# Nanobody Substitutions Against a Bacterial Aldose Epimerase

The starting design is a 122-residue nanobody that sits across several strands and neighboring loops of its target, a bacterial aldose epimerase.

Target sequence: MSRVTITIASDRVSADVAVDDGGRLAQLTVDGVELLVDDASAPPTGWGAYPMVPWAGRIRHGRFSFDGVEYRLPINFDHHAIHGVGFVLPWDVDDGSGDHLDLRLDLPSDERWPFGGVATQRFRVDDLGLTTELTVLAGDRAFPVSFGWHPWFRKPERLDFRPTAMYRRHDGVAADDLVPPPPPPWDDCFVNHEPVGLRIDGVELELTSSCDHWVVYDERTYATCVEPQTGPPDAFNIAVRRLEPGASMSAWYRIAVEPPA

Starting design: EVQLVESGGGVVQPGGSLRLSCAASGFALSLYFMYWYRQAAGIERELIASIRRRGRTHYVDSVKGRFTISRDNSENTMYLQMNSLRAEDTGLYYCARISPSPFVNTEELLYWGQGTLVTVSS

In silico complex, binder last:
């Protein structure tokens, strides 16, 4: 059964956005080459390129303290709370045309996420690639925030990635210390300020972001995830970023392709 | 802060040569896809050449065989060697990279220098 998508496109680049399935890219196609894993039978964590909002990665046991109050988020992955709420909720369309799409999600004010707020996504496509922006806006409450993207790229023939440091892992969650990166394979969060290069079926990609934290998951034979994000996994406990009432925080991610021949 | 500064433009006769420079600061030029565009009067900027992270180059048909893009990573500078110039090559030449702030001006996905003028006339 095919999912319902909205397509935005240029002459070379086509992005299929599944607004009801977490506001994710279901597929990104460049010159006829599909770049993402789009397995319809996969769980929500396992396909496309989805937003992780309003937290990225695992929050240890779903627990954190903020402004003197203890909070518990629902456990949904290996005894932890993973990837926020945005990737499993439908997003509303605010605006769109043939080459751009703007989405909005009112964040819950309940046990899934007690603080409310708004998340927005902007997608733009041209013949040089896809660019996307993720923004979180606080309402009348301050809250901790972290976010990013989880793209399931089809297994690249080459990965150009030279991070400077890696967060040590304990029980699938980042620890509060940085180490020199070991050789791959990885499922790890890195500090990285440089473009990441990929080559997939002859298509060369340049990945850039405003984010300086990147998770790389390359343990699968069929895929590699390259996940820019605003902070490490478990950021609410090890690297808290506060969003004041009425304030917003934005980040962007670009998947650039070489110009046509 | 990211900056691109083009230089080396001037007036040249048909069949002549010029070498343009694009000095980059605030980032390592070798890690990004880099582009040369040109803009003739009354026409939108057009891509003419690019160089990839690993040094592979691309040229549009109208300049292929006449123009050569290169870079010097130690000087953080990209070049465009233009030979066998024609009147049609007259225009403002820009170097570019991906915008460091892509959503500040949503109509501009690339960041440009100020350009350097090339005039081919007899």
């Amino acid at each position: 059964m095919s999912r319902v998508t909205i397509t935005i496109a240029s002459d070379r680049v086509s992005a299929d956005v599944a607004v009801d399935d977490g506001g994710r890219l279901a597929q990104l196609t460049v010159d006829g080459v599909e770049l993402l894993v789009d397995d319809a039978s996969a769980p929500p964590t396992g396909w496309g390129a989805y937003p992780m909002v309003p937290w990225a990665g695992r929050i240890r046991h779903g627990r954190f303290s903020f402004d003197g109050v203890e909070y518990r988020l629902p456990i949904n992955f290996d005894h932890h709370a993973i990837h926020g709420v945005g990737f499993v909720l439908p997003w509303d369309v605010d605006d769109g045309s043939g080459d751009h799409l703007d989405l909005r999600l009112d964040l819950p004010s309940d046990e899934r996420w007690p603080f409310g707020g708004v998340a927005t996504q902007r997608f733009r496509v041209d013949d040089l690639g896809l660019t996307t922006e993720l923004t979180v806006l606080a309402g009348d409450r301050a809250f901790p925030v972290s976010f990013g993207w989880h793209p399931w790229f089809r297994k690249p023939e080459r990965l150009d990635f030279r991070p400077t440091a890696m967060y040590r892992r304990h029980d699938g969650v980042a620890a509060d210390d940085l180490v020199p990166p070991p050789p791959p394979p990885w499922d790890d969060c890195f500090v990285n300020h440089e473009p990441v290069g990929l080559r997939i079926d002859g298509v060369e990609l340049e990945l850039t972001s405003s984010c300086d934290h990147w998770v790389v998951y390359d343990e699968r034979t069929y895929a590699t995830c390259v996940e820019p994000q605003t902070g490490p996994p478990d950021a609410f406990n090890i690297a808290v970023r506060r969003l004041e009432p009425g304030a917003s925080m934005s980040a962007w991610y670009r998947i650039a392709v070489e110009p046509p021949a | 802060e990211v900056q691109l500064v083009e230089s080396g433009g001037g007036v040249v006769q048909p069949g002549g040569s010029l070498r343009l420079s694009c000095a980059a600061s605030g980032f390592a030029l070798s890690l990004y896809f880099m582009y040369w565009y040109r803009q003739a009067a009354g026409i939108e900027r057009e891509l003419i050449a690019s160089i990839r992270r690993r040094g592979r180059t691309h040229y549009v048909d109208s300049v292929k065989g006449r123009f050569t893009i290169s870079r010097d990573n130690s000087e953080n500078t990209m070049y465009l060697q233009m030979n066998s110039l024609r009147a049609e090559d007259t225009g403002l030449y820009y170097c570019a990279r991906i915008s460091p702030s892509p959503f500040v001006n949503t109509e501009e996905l690339l960041y440009w220098g100020q350009g350097t003028l090339v005039t081919v006339s007899s």

Numbering is sequential along each chain rather than by an antibody scheme. The binder's CDR1 meets the target around P195 and E204–E206, CDR2 reaches toward D160 and E258–A261, and CDR3 covers a patch including R124, T131 and W252. All structures and outcomes here are computational predictions, untested by experiment.

Each design is made from, and compared with, the current lead, which is initially the starting design.

## 1. F33I

Problem: Binder F33, in CDR1, rests against target E204, L205, E206, A256 and V257, with a backbone hydrogen bond to E206. How does F33I fare?

Solution: It comes out far behind in the prediction, and F33 stays. The variant cannot be placed reliably, so its contacts are unknown. Isoleucine is hydrophobic but probably cannot replace a broad, flat ring.

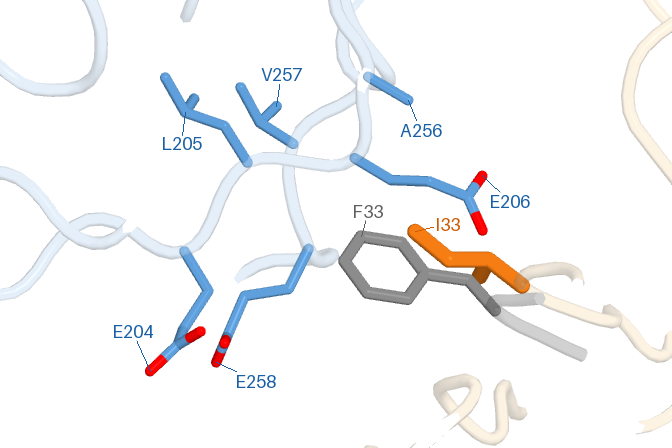
F33I, with the old side chain gray, the new one orange, and target E204–E206 and A256–E258 blue. Throughout, dashed lines are the polar contacts of just the one model drawn; only those that persist from model to model count as bonds in the text.

## 2. P102S

Problem: Binder P102, in CDR3, touches target T131 and W252. What does P102S do?

Solution: The modelled interface deteriorates sharply, leaving no dependable pose, and P102 is kept. Serine may both loosen the loop and offer W252 less nonpolar surface.

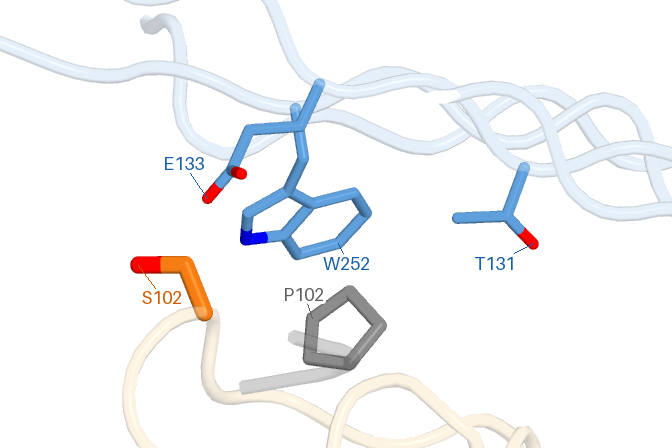
P102S laid onto the earlier design's pose, near target T131, E133 and W252.

## 3. L31W

Problem: Binder L31, in CDR1, lies against target loop residues E194 and P195. What follows from L31W?

Solution: This design is a poorer predicted binder and is set aside. Its placement is uncertain, but tryptophan may be too bulky beside this loop.

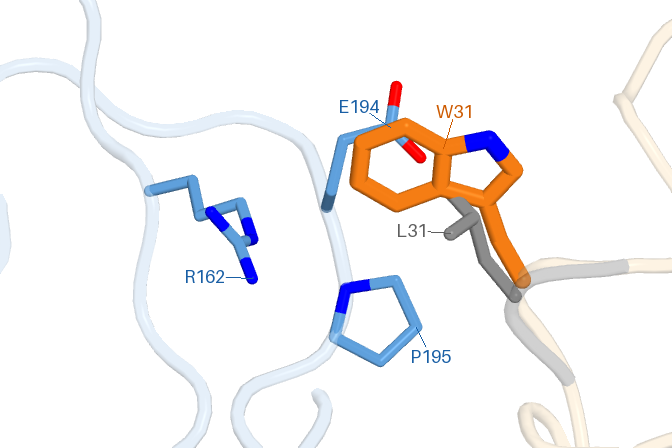
L31W beside target R162, E194 and P195.

## 4. F33S

Problem: Binder F33 spans the target strands carrying L205 and V257. How does F33S compare?

Solution: The modelled interaction gets much weaker, so the current lead stands. No clear pose emerges. A small, polar serine would presumably leave the ring's space unfilled.

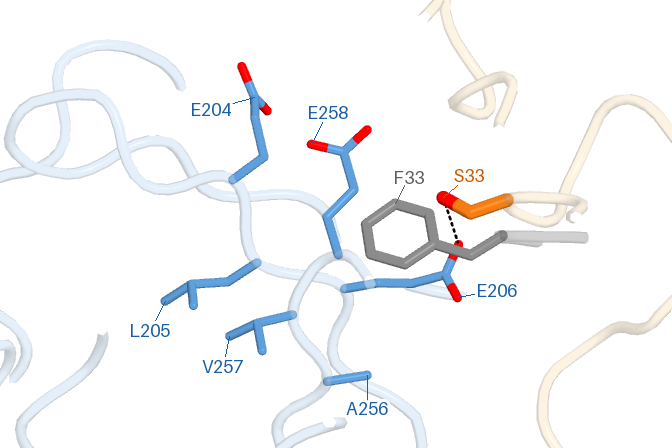
F33S with target E204–E206 and A256–E258.

## 5. F33Y

Problem: F33Y adds a hydroxyl to the binder ring that contacts target L205, A256 and their neighbors. What is the effect?

Solution: The design falls far behind in the prediction and is dropped. Its contacts are unresolved, but aromatic character alone appears insufficient. The hydroxyl may lack room or a hydrogen-bonding partner.

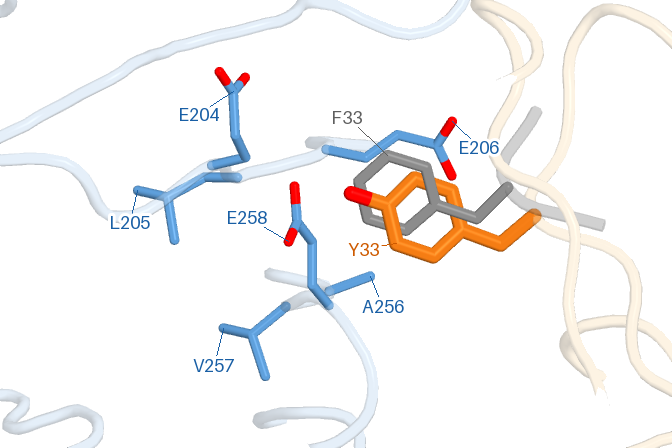
F33Y near target E204–E206 and A256–E258.

## 6. L110Y

Problem: Binder L110, in CDR3, makes a nonpolar contact with target loop residue L128. How does L110Y fare?

Solution: It is a much poorer predicted binder, and L110 remains. The pose is in doubt, though a longer, polar-tipped ring plausibly fits badly against L128.

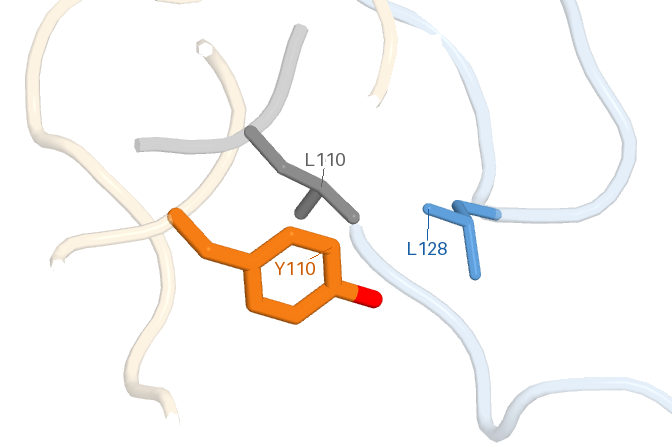
L110Y beside target L128.

## 7. F33K

Problem: Binder F33 touches the acidic target residues E204 and E206 as well as nonpolar ones. What happens with F33K?

Solution: The modelled interface deteriorates greatly, and the substitution is discarded. There is no trustworthy pose to inspect. Any attraction to the glutamates probably fails to repay the lost ring packing.

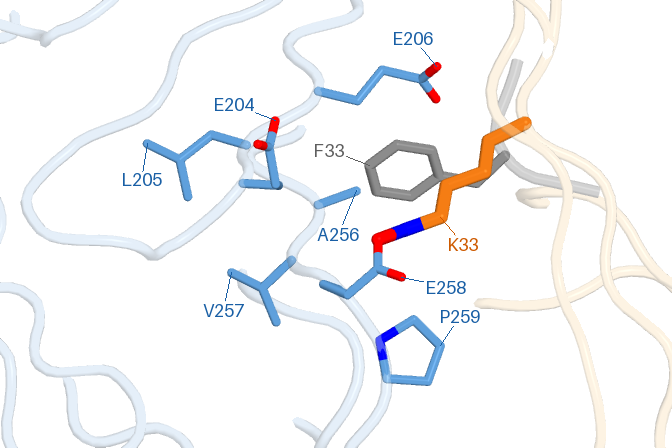
F33K with target E204–E206 and A256–P259.

## 8. F33R

Problem: F33R puts a flat, charged guanidinium group on the binder residue that meets target E204–E206. How does it compare?

Solution: Far behind in the prediction, it leaves the current lead unchanged. Its position on the target is unsettled. As with lysine, a flexible, charged side chain seems ill suited to this partly nonpolar site.

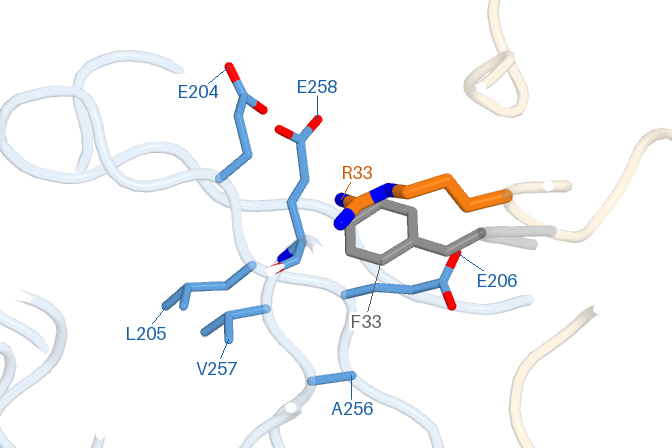
F33R beside target E204–E206 and A256–E258.

## 9. L110T

Problem: L110T shortens the binder side chain touching target L128 and adds a hydroxyl. What results?

Solution: The modelled interaction weakens greatly, so leucine is retained. Contacts cannot be assigned with confidence, but threonine may be too short and polar to cover L128.

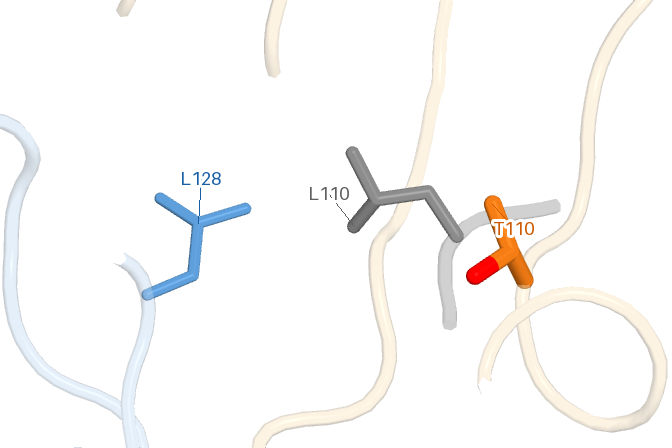
L110T overlaid on the earlier design's pose, with target L128.

## 10. L31T

Problem: Binder L31 contacts target E194 and P195. What does L31T, a change to a smaller residue, do?

Solution: It comes out behind in the prediction, without a reliable pose, and is not kept. Since tryptophan also falls short, leucine's intermediate size and nonpolar surface may suit this spot.

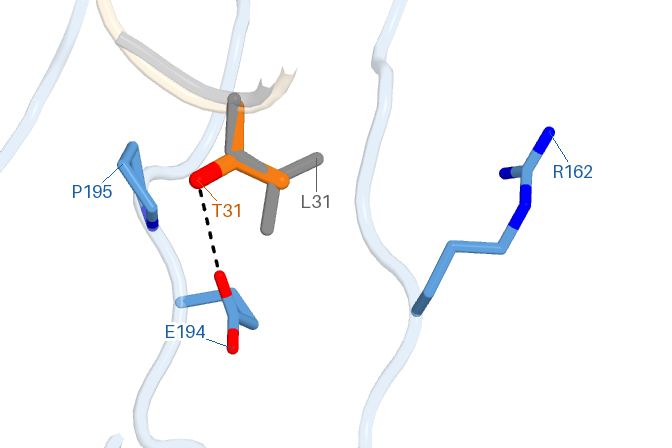
L31T near target R162, E194 and P195.

## 11. E107W

Problem: Binder E107, in CDR3, has no consistent target contact in the current lead. How does E107W fare?

Solution: The result is a far poorer predicted binder, and E107 stays. The variant's pose is uncertain, and the starting contacts do not explain the loss. A negative charge may be useful near target R122 and R124.

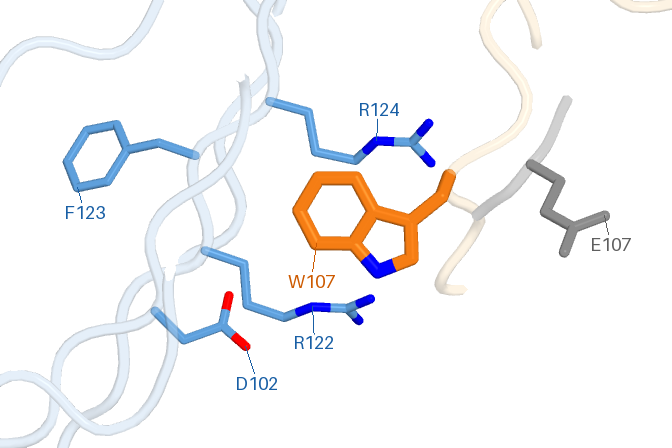
E107W laid onto the earlier design's pose, with target D102, R122, F123 and R124.

## 12. L110I

Problem: L110I replaces the binder leucine against target L128 with its isomer. What is the effect?

Solution: The modelled interface deteriorates severely, and the current lead holds. No firm placement is found. Together with tyrosine and threonine, this suggests that leucine's particular shape matters beyond its hydrophobicity.

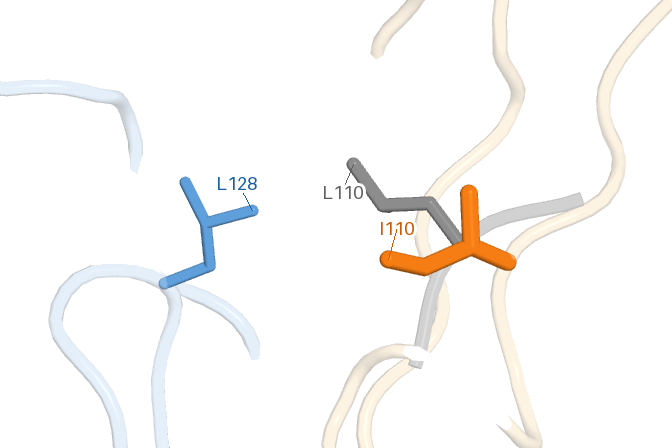
L110I superimposed on the earlier design's pose, beside target L128.

## 13. R52T

Problem: Binder R52, in CDR2, lies against target E258 and forms a salt bridge with it. What happens with R52T?

Solution: The modelled interaction gets much stronger, and this design becomes the current lead. T52 only grazes E258, while binder E107 gains salt bridges to target R122 and R124. The local contacts do not explain the gain. Removing a long side chain from an arginine-rich loop may let the whole binder settle better.

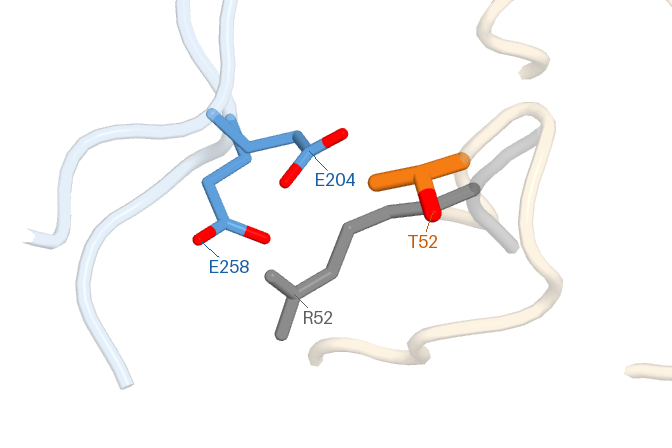
R52T with target E204 and E258.

## 14. R54S

Problem: Binder R54, in CDR2, forms a salt bridge with target D160 and presses against the like-charged target R158. How does R54S fare on top of R52T?

Solution: It comes out ahead in the prediction and is carried forward. S54 hydrogen-bonds to target R199 and E204, with a backbone hydrogen bond to E204 too. Binder T52 now touches and hydrogen-bonds to E204, and binder R53 meets D160. Less charge repulsion and the new polar contacts probably outweigh the losses: binder E107 gives up its salt bridges, and binder L109 eases away from target T131.

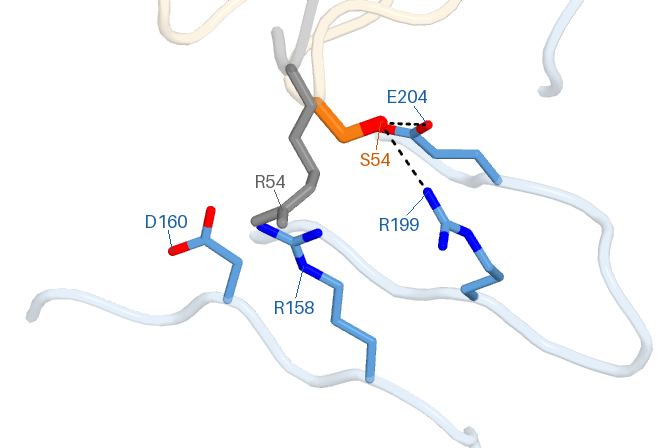
R54S among target R158, D160, R199 and E204.

## 15. L109F

Problem: In the current lead, CDR3 residue L109 only brushes target D126, T131 and R254. What does L109F do?

Solution: The modelled interface improves, and the substitution is kept. F109 rests against target R124 and T131, while binder E107 lies against R124 and regains its salt bridges to R122 and R124. The larger ring likely fills space that leucine leaves open and steadies CDR3.

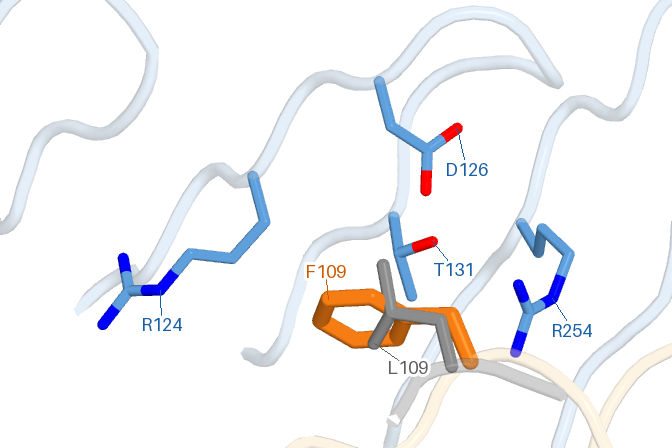
L109F with target R124, D126, T131 and R254.

## The resulting design and the target's preferences

The best design in the series combines R52T, R54S and L109F. It has a confidently modelled interface and is a far better predicted binder than the starting design.

Final sequence: EVQLVESGGGVVQPGGSLRLSCAASGFALSLYFMYWYRQAAGIERELIASITRSGRTHYVDSVKGRFTISRDNSENTMYLQMNSLRAEDTGLYYCARISPSPFVNTEEFLYWGQGTLVTVSS

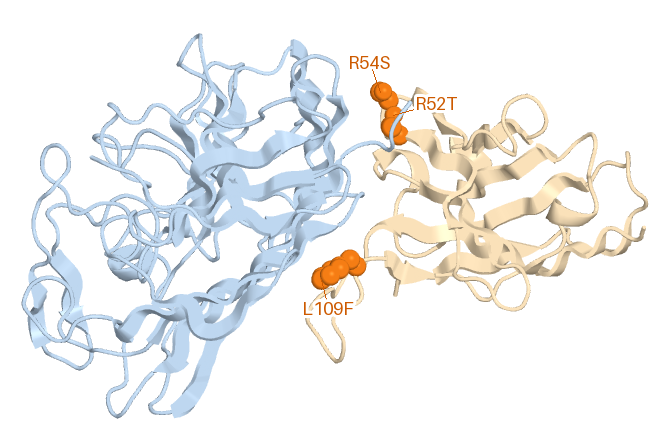
The whole final complex, with the target pale blue, the binder pale orange, and the side chains changed by R52T, R54S and L109F as orange spheres.

The predictions favor closely fitted nonpolar side chains on the binder: phenylalanine at 33 against target L205 and A256, proline at 102 against W252, leucine at 110 against L128, and phenylalanine at 109 against R124 and T131. Leucine at 31 is also preferred, though replacing it costs less than replacing F33, P102 or L110. Binder F103 makes broad contact, but no substitution tests it.

Around these, the predictions favor small hydroxyl-bearing residues at binder positions 52 and 54, near target E204 and R199, and glutamate at 107, facing target R122 and R124. They disfavor arginine at 52 or 54, despite its salt bridges, and tryptophan at 31 or 107. Even substitutions as conservative as F33Y and L110I are predicted to be costly against this target.